# Reshaping a two-helix minibinder for a Shewanella HNH endonuclease

Our target is an HNH endonuclease from Shewanella, possibly a single domain of it: MSIHPIDVPFNKRHLCWFCEEPSNQTFEYLRLPHTPHPSLAIPACNECKQLAKANMLTSIWDCRAAVKDQLIIKYQKHLAIGHNWTEQELKESEFSCKVFEGFKNSAWMMYNIAKDRVNAKGWQISIDEQPISEEHDYSALQAFSFDDIEFSSITQAISHYSKTLGVSSEFVTQLVSVLGKQQFAKALTLARLNIGVTKGRQRQIIQDVMHEKDALS

We start from this 68-residue minibinder: PSEDEREREKIRKEKRARVAELFAKILSLVEKLARLGDGDREEAERVRWEFMPSFAELLNTIKKLENQ

This is the structural model for those sequences.
Amino acid sequence: MSIHPIDVPFNKRHLCWFCEEPSNQTFEYLRLPHTPHPSLAIPACNECKQLAKANMLTSIWDCRAAVKDQLIIKYQKHLAIGHNWTEQELKESEFSCKVFEGFKNSAWMMYNIAKDRVNAKGWQISIDEQPISEEHDYSALQAFSFDDIEFSSITQAISHYSKTLGVSSEFVTQLVSVLGKQQFAKALTLARLNIGVTKGRQRQIIQDVMHEKDALS
Amino acid sequence: PSEDEREREKIRKEKRARVAELFAKILSLVEKLARLGDGDREEAERVRWEFMPSFAELLNTIKKLENQ
Repeated sequence: MSIHPIDVPFNKRHLCWFCEEPSNQTFEYLRLPHTPHPSLAIPACNECKQLAKANMLTSIWDCRAAVKDQLIIKYQKHLAIGHNWTEQELKESEFSCKVFEGFKNSAWMMYNIAKDRVNAKGWQISIDEQPISEEHDYSALQAFSFDDIEFSSITQAISHYSKTLGVSSEFVTQLVSVLGKQQFAKALTLARLNIGVTKGRQRQIIQDVMHEKDALS
Repeated sequence: PSEDEREREKIRKEKRARVAELFAKILSLVEKLARLGDGDREEAERVRWEFMPSFAELLNTIKKLENQ
């Protein structure tokens, strides 16, 4: 079976299909028996090529989701800049060390680059101007967007914000399970207000949230 | 002090110690970049790759301390 180079739109020349950073390499997705598409040759930057090779899974779309998850993990600290700071807060901040003033713009730029990379969606895959079927691209069903980041799943979002806030993922998971994903912002607010509390106190907070919700229903 | 108050103070102390550690590391990396100048582009790039995550962590840790 041959490997099919995907079509590249003119405005996407030299871009990584996964993250849209400059690309000079090709990732070869070799189909498996259950893969719903042919083997593909896909433009990729070196970093995404390596992540994709480690996470080929059963389809190119599952692979893309795994690459996105790994980029979010790898660039958590850069993404956290935009979660902890506004651009204006950072711009207006004053540090005692003058060398840091020159790097504040670089830090904000690195947040935006990381954000753009993890939010990249690629382009519709086609071979010789024939789009492949997207029937088995389930990524939209699992996607969870919050605070300008499109996560592959709410589980990835919980993991990311637990790390950013410095609270256990178990505590955030419990808050989300009680409040529902539609109240993700409230779950994070409760977690932020309770940084550093003991596990016993965390259990009490979960019980209080459950009781409050039951009383309203 | 309550158990919760002792744990919060421990976390604040750990964050302040981490800020001091990151500050010293970042200043060392900046000094190394200044000494390299244009003379060793590969080493300068390696130093920049180490610098940026450390600086991001410093900014985030400072903000977390301000919010406590």

Let's look at the site. The binder's second helix lies across a hydrophobic patch formed by the target's Ile81, Trp85, Leu90, Phe95, Phe100 and Phe103, with Lys77, Asn84 and Glu89 along its polar rim. The first helix helps cover that patch, and its N-terminal end reaches a target loop running from Gly196 to Thr198.

Every structure and binding effect here comes from computation, and none from experiment. We compare each variant with the baseline, meaning the best design up to that point.

## Trial 1: K15L and A56E

We begin with a pair of substitutions. The binder's Lys15, on the first helix, has no lasting target contact, while Ala56, on the second, nestles against the target's Lys77 and Ile81.

Predicted affinity is far lower, and we keep the starting design. The variant cannot be placed reliably on the target. Crowding a charged glutamate into an alanine's space is a plausible cause, but we cannot separate the two substitutions.

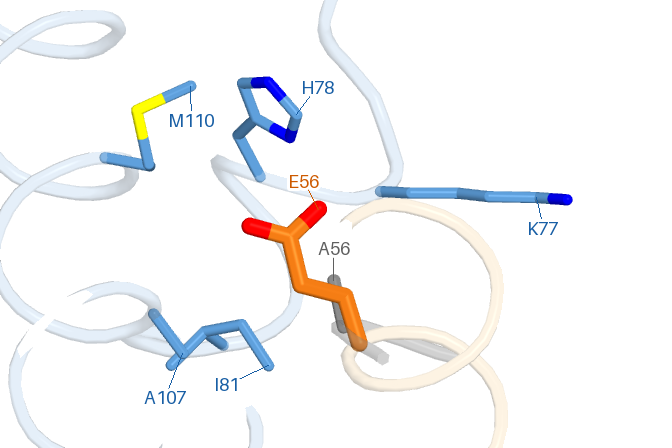
A56E beside Lys77, His78 and Ile81, with the old side chain in gray, the new one in orange and target residues in blue. In every panel, a dashed line is a polar contact in that particular model; the text counts only contacts that most of the models share.

## Trial 2: E3Q and D4S

Near the binder's N-terminus, Glu3 rests on the target's Thr198, and Asp4 touches Val197 while hydrogen bonding to the Thr198 backbone.

Replacing both acids leaves predicted binding about the same, so the baseline stands. Gln3 only grazes Thr198, and Ser4 skims Gly196 and Val197, which suggests that the original contacts contribute little.

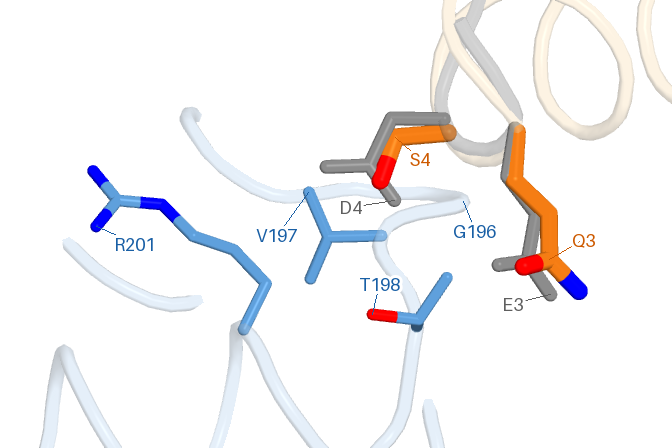
E3Q and D4S near the target's Gly196, Val197, Thr198 and Arg201.

## Trial 3: D4S

Now take D4S alone, shortening the aspartate that meets the target's Val197 and Thr198.

We expect much the same affinity, and Asp4 stays. Serine loses the hydrogen bond and just brushes Val197, so that bond appears dispensable.

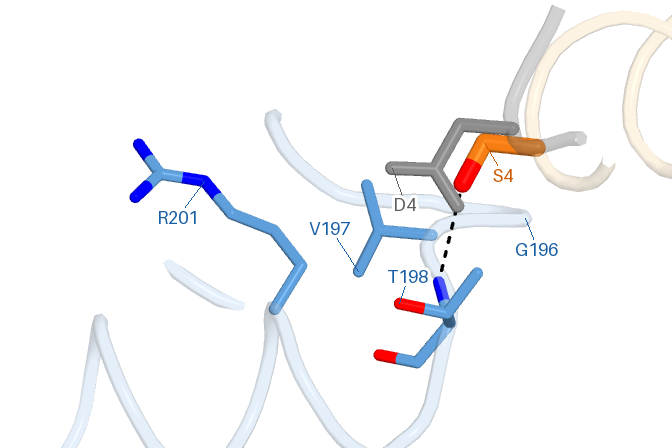
D4S alongside the target's Gly196, Val197, Thr198 and Arg201.

## Trial 4: F51Y

On the binder's second helix, Phe51 leans against the target's Phe103. Tyrosine adds a hydroxyl to its ring.

The substitution is predicted to make little difference and is not kept. Tyr51 has no steady hold on the target, although the binder's Arg48 now reaches Gly102 and Phe103. Other contacts slip, including that of the binder's Leu58 with Phe100, so gains and losses may cancel.

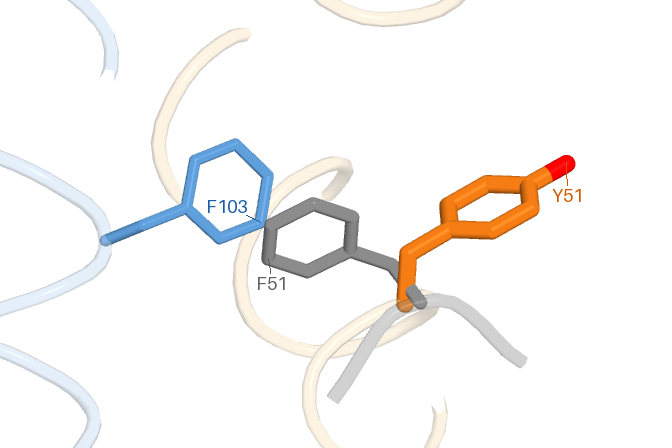
F51Y next to the target's Phe103.

## Trial 5: D4E

Back at the binder's Asp4, which touches Val197 and bonds to Thr198 in the target loop, we keep the charge and add a methylene.

Computed affinity hardly moves, and neither does the baseline. Glu4 retains the Val197 contact without the hydrogen bond, again pointing to a tolerant position.

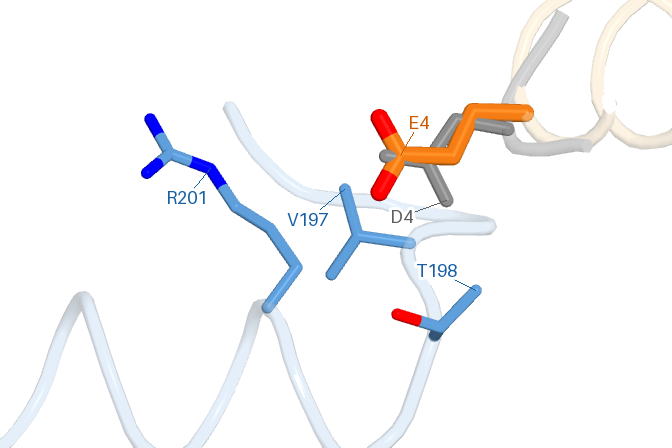
D4E with the target's Val197, Thr198 and Arg201.

## Trial 6: L59W

The binder's Leu59 sits among the target's Trp85, Leu90 and Phe95, and its backbone hydrogen bonds to Trp85. Tryptophan offers a larger hydrophobic surface.

This is predicted to diminish binding drastically, so leucine remains. With no trustworthy arrangement of the complex, we have no new contacts to read. Most likely, the pocket fits a leucine and lacks room for a rigid indole.

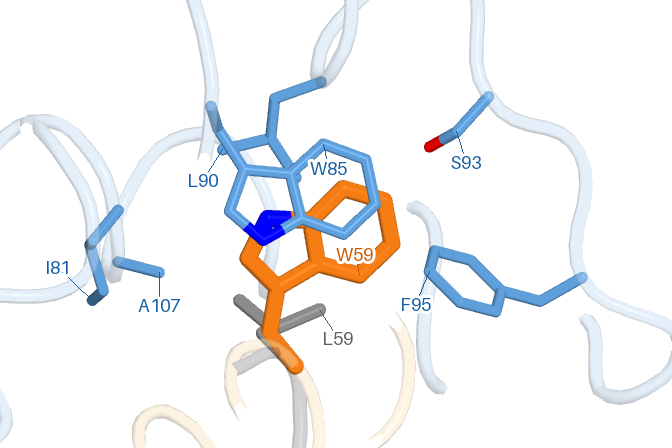
L59W laid onto the earlier design's pose, among the target's Ile81, Trp85, Leu90 and Phe95.

## Trial 7: E3R

Next we reverse the charge of the binder's Glu3, which lies against the target's Thr198.

The variant is expected to bind about as well as the baseline, which we retain. Arg3 makes no persistent target contact, so neither the acid nor its contact seems important.

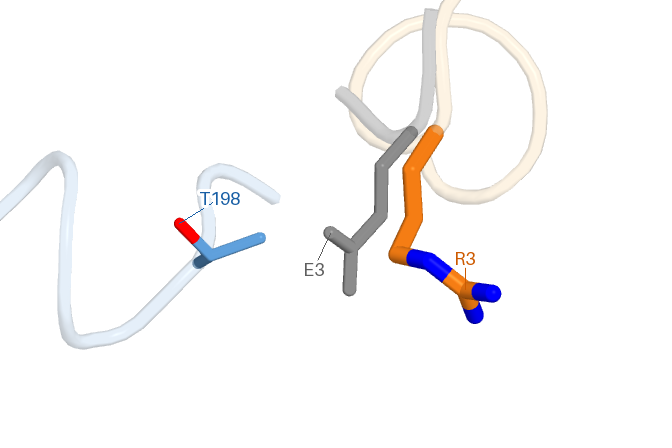
E3R near the target's Thr198.

## Trial 8: F51I

We return to the binder's Phe51, partner of the target's Phe103, and exchange its ring for a branched aliphatic chain.

Predicted affinity is higher, and F51I enters the baseline. Ile51 still touches Phe103, while the binder's Phe55 gains the target's Lys104 and its Phe23 loses Cys97. A smaller side chain may let the helix settle more comfortably. Both of those shifts also accompany tyrosine, however, so the contacts alone don't explain the gain.

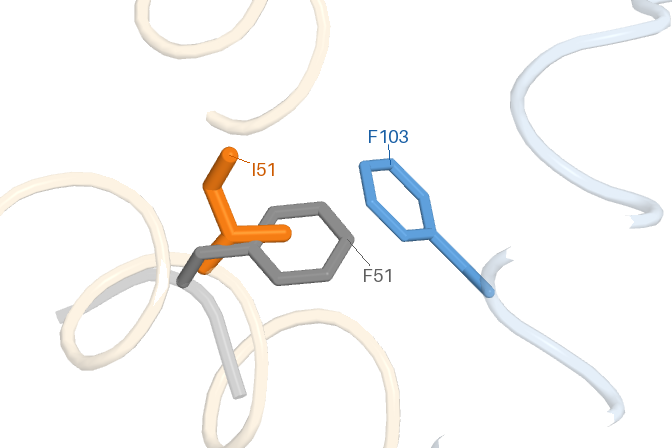
F51I beside the target's Phe103.

## Trial 9: K63Q

Farther along the second helix, the binder's Lys63 lies over the target's Asn84 and Trp85 and forms a salt bridge with Glu89. Glutamine is polar but uncharged.

We get a weaker predicted binder, and keep the lysine. Gln63 still touches Asn84 and Trp85, even adding a hydrogen bond to the Asn84 backbone, but the salt bridge is gone. That charge pairing is probably worth more than the new bond.

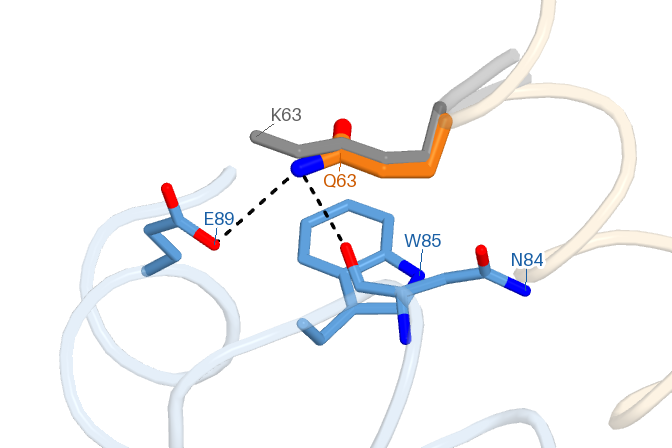
K63Q with the target's Asn84, Trp85 and Glu89.

## Trial 10: D4N

In the current baseline, the binder's Asp4 simply rests against the target's Val197. Asparagine preserves its shape and removes its charge.

Modelled binding is essentially unchanged, so we don't adopt it. Asn4 touches Val197 and hydrogen bonds to the Thr198 backbone. Gaining that bond appears to matter as little as losing it.

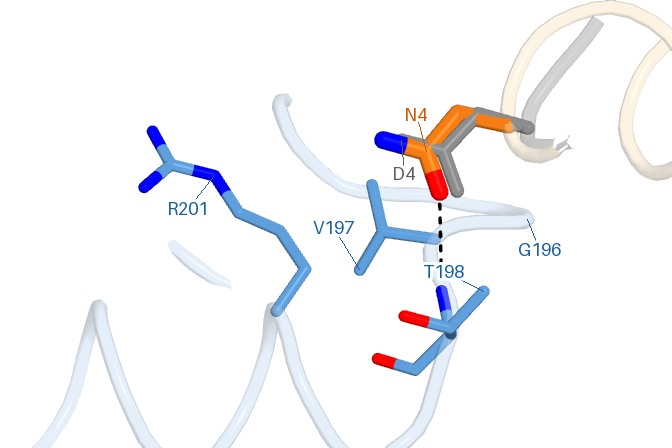
D4N by the target's Gly196, Val197, Thr198 and Arg201.

## Trial 11: P53E

The binder's Pro53 sits within the second helix, touching the target's His78. Here it becomes glutamate.

The substitution is predicted to boost binding greatly, and we carry it forward. Glu53 lies against the target's Lys77. Nearby, the binder's Trp49 reaches Tyr75 and its Met52 reaches Phe103, although Val30 lets go of Val99. Proline lacks the amide hydrogen needed for helical hydrogen bonding, so replacing it plausibly lets this stretch sit better on the target. An acid near Lys77 may help too, though this model shows no salt bridge between them.

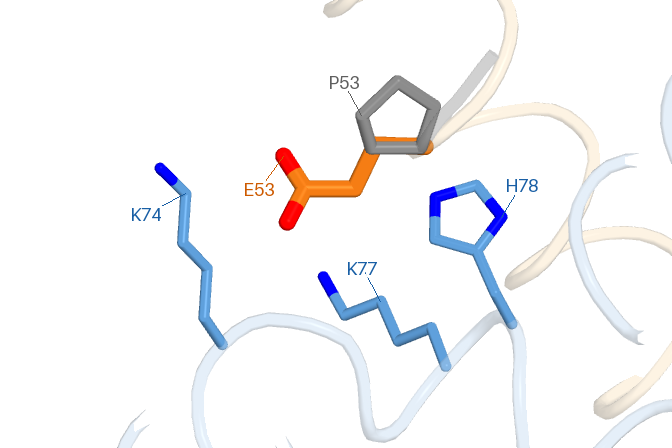
P53E near the target's Lys74, Lys77 and His78.

## Trial 12: F23E and Q68V

Phe23, on the binder's first helix, contacts the target's Cys97 and Phe100. Gln68, the binder's last residue, only grazes Ile195.

Together these substitutions give a stronger predicted binder, and both join the baseline. Glu23 keeps the Phe100 contact, and Val68 remains at the fringe of Ile195. Elsewhere, the binder's Val30 regains Val99, its Ile62 meets Trp85, and its Glu53 now forms a salt bridge with Lys77. The benefit may come from a small resettling of the interface, but we can't assign it to either substitution.

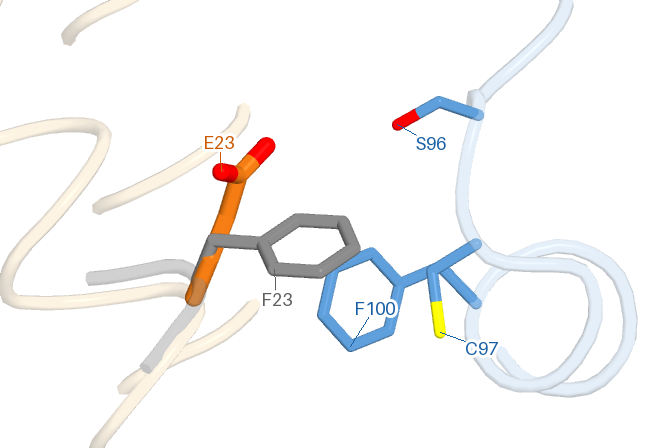
F23E beside the target's Ser96, Cys97 and Phe100.

## Trial 13: E23Q and K64R

The binder's Glu23 touches the target's Phe100. Its Lys64, late in the second helix, lies along Leu165 and Gly166 and hydrogen bonds to the Lys163 backbone.

Predicted affinity holds level, leaving the baseline as it is. Both new residues preserve those contacts, and Arg64 adds a bond to the target's Thr164 backbone, while the binder's Glu57 loses its salt bridge with Lys77. These conservative exchanges seem either individually mild or mutually offsetting.

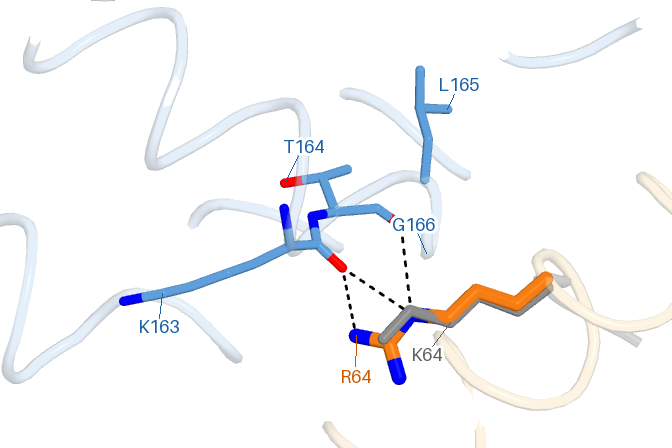
K64R along the target's Lys163, Thr164, Leu165 and Gly166.

## Trial 14: L58A

Now we trim the binder's Leu58, a second-helix residue resting on the target's Phe100, to a methyl group.

No appreciable change in binding is predicted, and Leu58 stays. Ala58 loses steady contact with the target. The binder's Glu53 also loses its salt bridge, while its Asp4 gains one with Arg201. Leu58 is probably peripheral, with other binder residues covering Phe100 well enough.

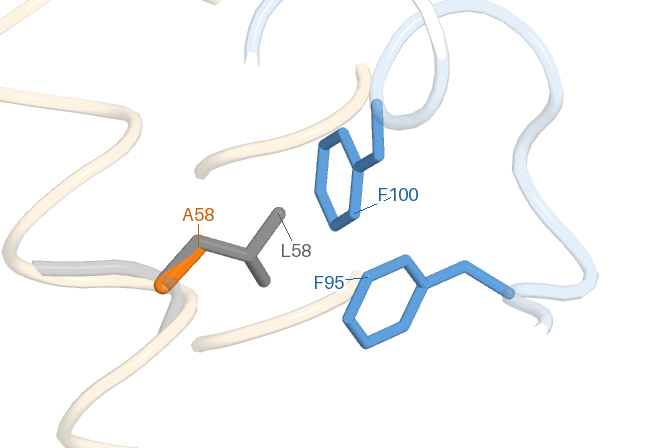
L58A near the target's Phe95 and Phe100.

## Trial 15: E53Y and N60M

Both of these binder positions face the polar rim. Glu53 pairs with the target's Lys77, while Asn60 touches Ala80 and hydrogen bonds to Asn84 and the Lys77 backbone.

This variant is expected to be a weaker binder, and we set it aside. Tyr53 lies against Lys77 and His78, and Met60 against Ala80 and Thr164, but the salt bridge and hydrogen bonds disappear. Trading those polar interactions for bulk probably costs something, though either substitution could be responsible.

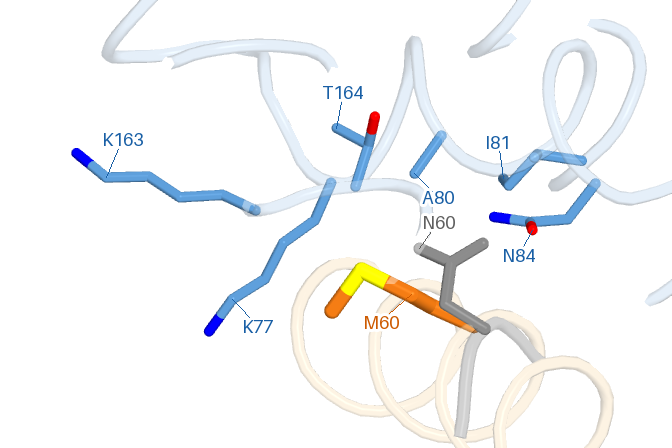
N60M among the target's Lys77, Ala80, Asn84 and Thr164.

## Trial 16: E21Q and D38P

The binder's Glu21 is on the first helix, and Asp38 is in the connecting loop. Neither has a stable contact with the target.

Computed binding stays about where it is, and we take neither substitution. Gln21 and Pro38 likewise stay off the interface, which probably explains the result. The salt bridge from the binder's Glu53 to Lys77 drops out again without evident cost.

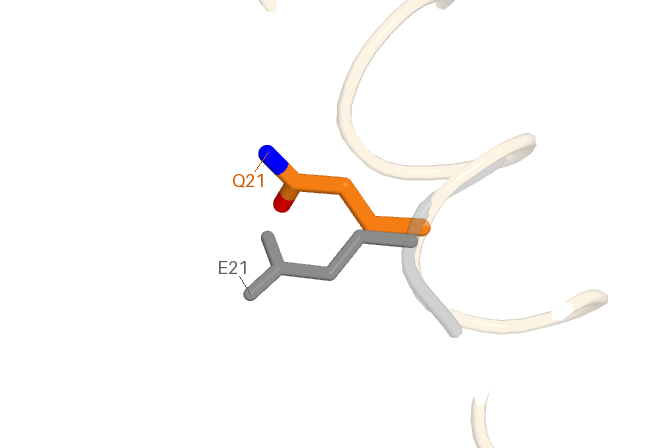
E21Q, with no target residue close enough to be drawn.

## The resulting design and what this target wants

The best design overall carries F23E, F51I, P53E and Q68V, and its predicted affinity is far higher than that of the start: PSEDEREREKIRKEKRARVAELEAKILSLVEKLARLGDGDREEAERVRWEIMESFAELLNTIKKLENV

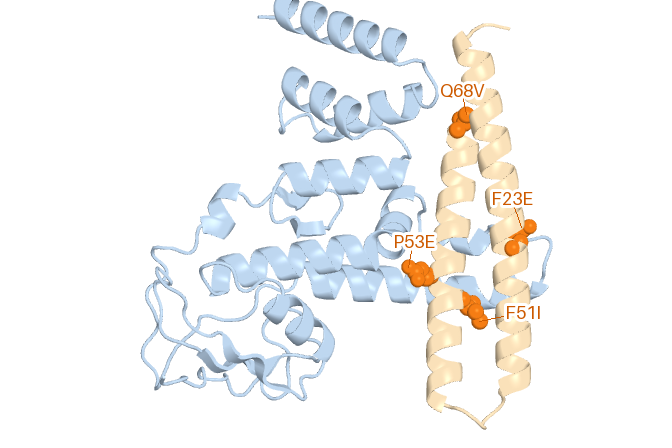
The whole final complex, with the target in pale blue, the binder in pale orange and side chains that differ from the start as orange spheres.

So what do the predictions favor? In this confidently modelled interface, the binder's second helix supplies most of the contact. Its Met52, Phe55, Leu59 and Ile62 cover the target's hydrophobic patch, supported by Ile26, Leu27 and Val30 from the first helix. Of these, only position 59 is varied, and there leucine is strongly preferred to tryptophan. At position 51, isoleucine fares better than either aromatic residue, and a small residue at 56 looks prudent, though that evidence comes from a paired substitution.

At the rim, the predictions favor a positive charge at binder position 63, facing the target's Glu89, and probably a hydrogen-bonding amide at 60. They strongly favor glutamate over proline at 53, perhaps more for the helix than for a salt bridge that comes and goes. Glu23 and Val68 are supported only as a pair, while binder positions 3, 4 and 58 accept the substitutions tried.

For predicted binding, then, aim for a regular second helix with snug hydrophobic side chains and polar partners for the rim. Avoid proline at 53, extra bulk at 59, loss of the charge at 63 and, more tentatively, a large charged residue at 56.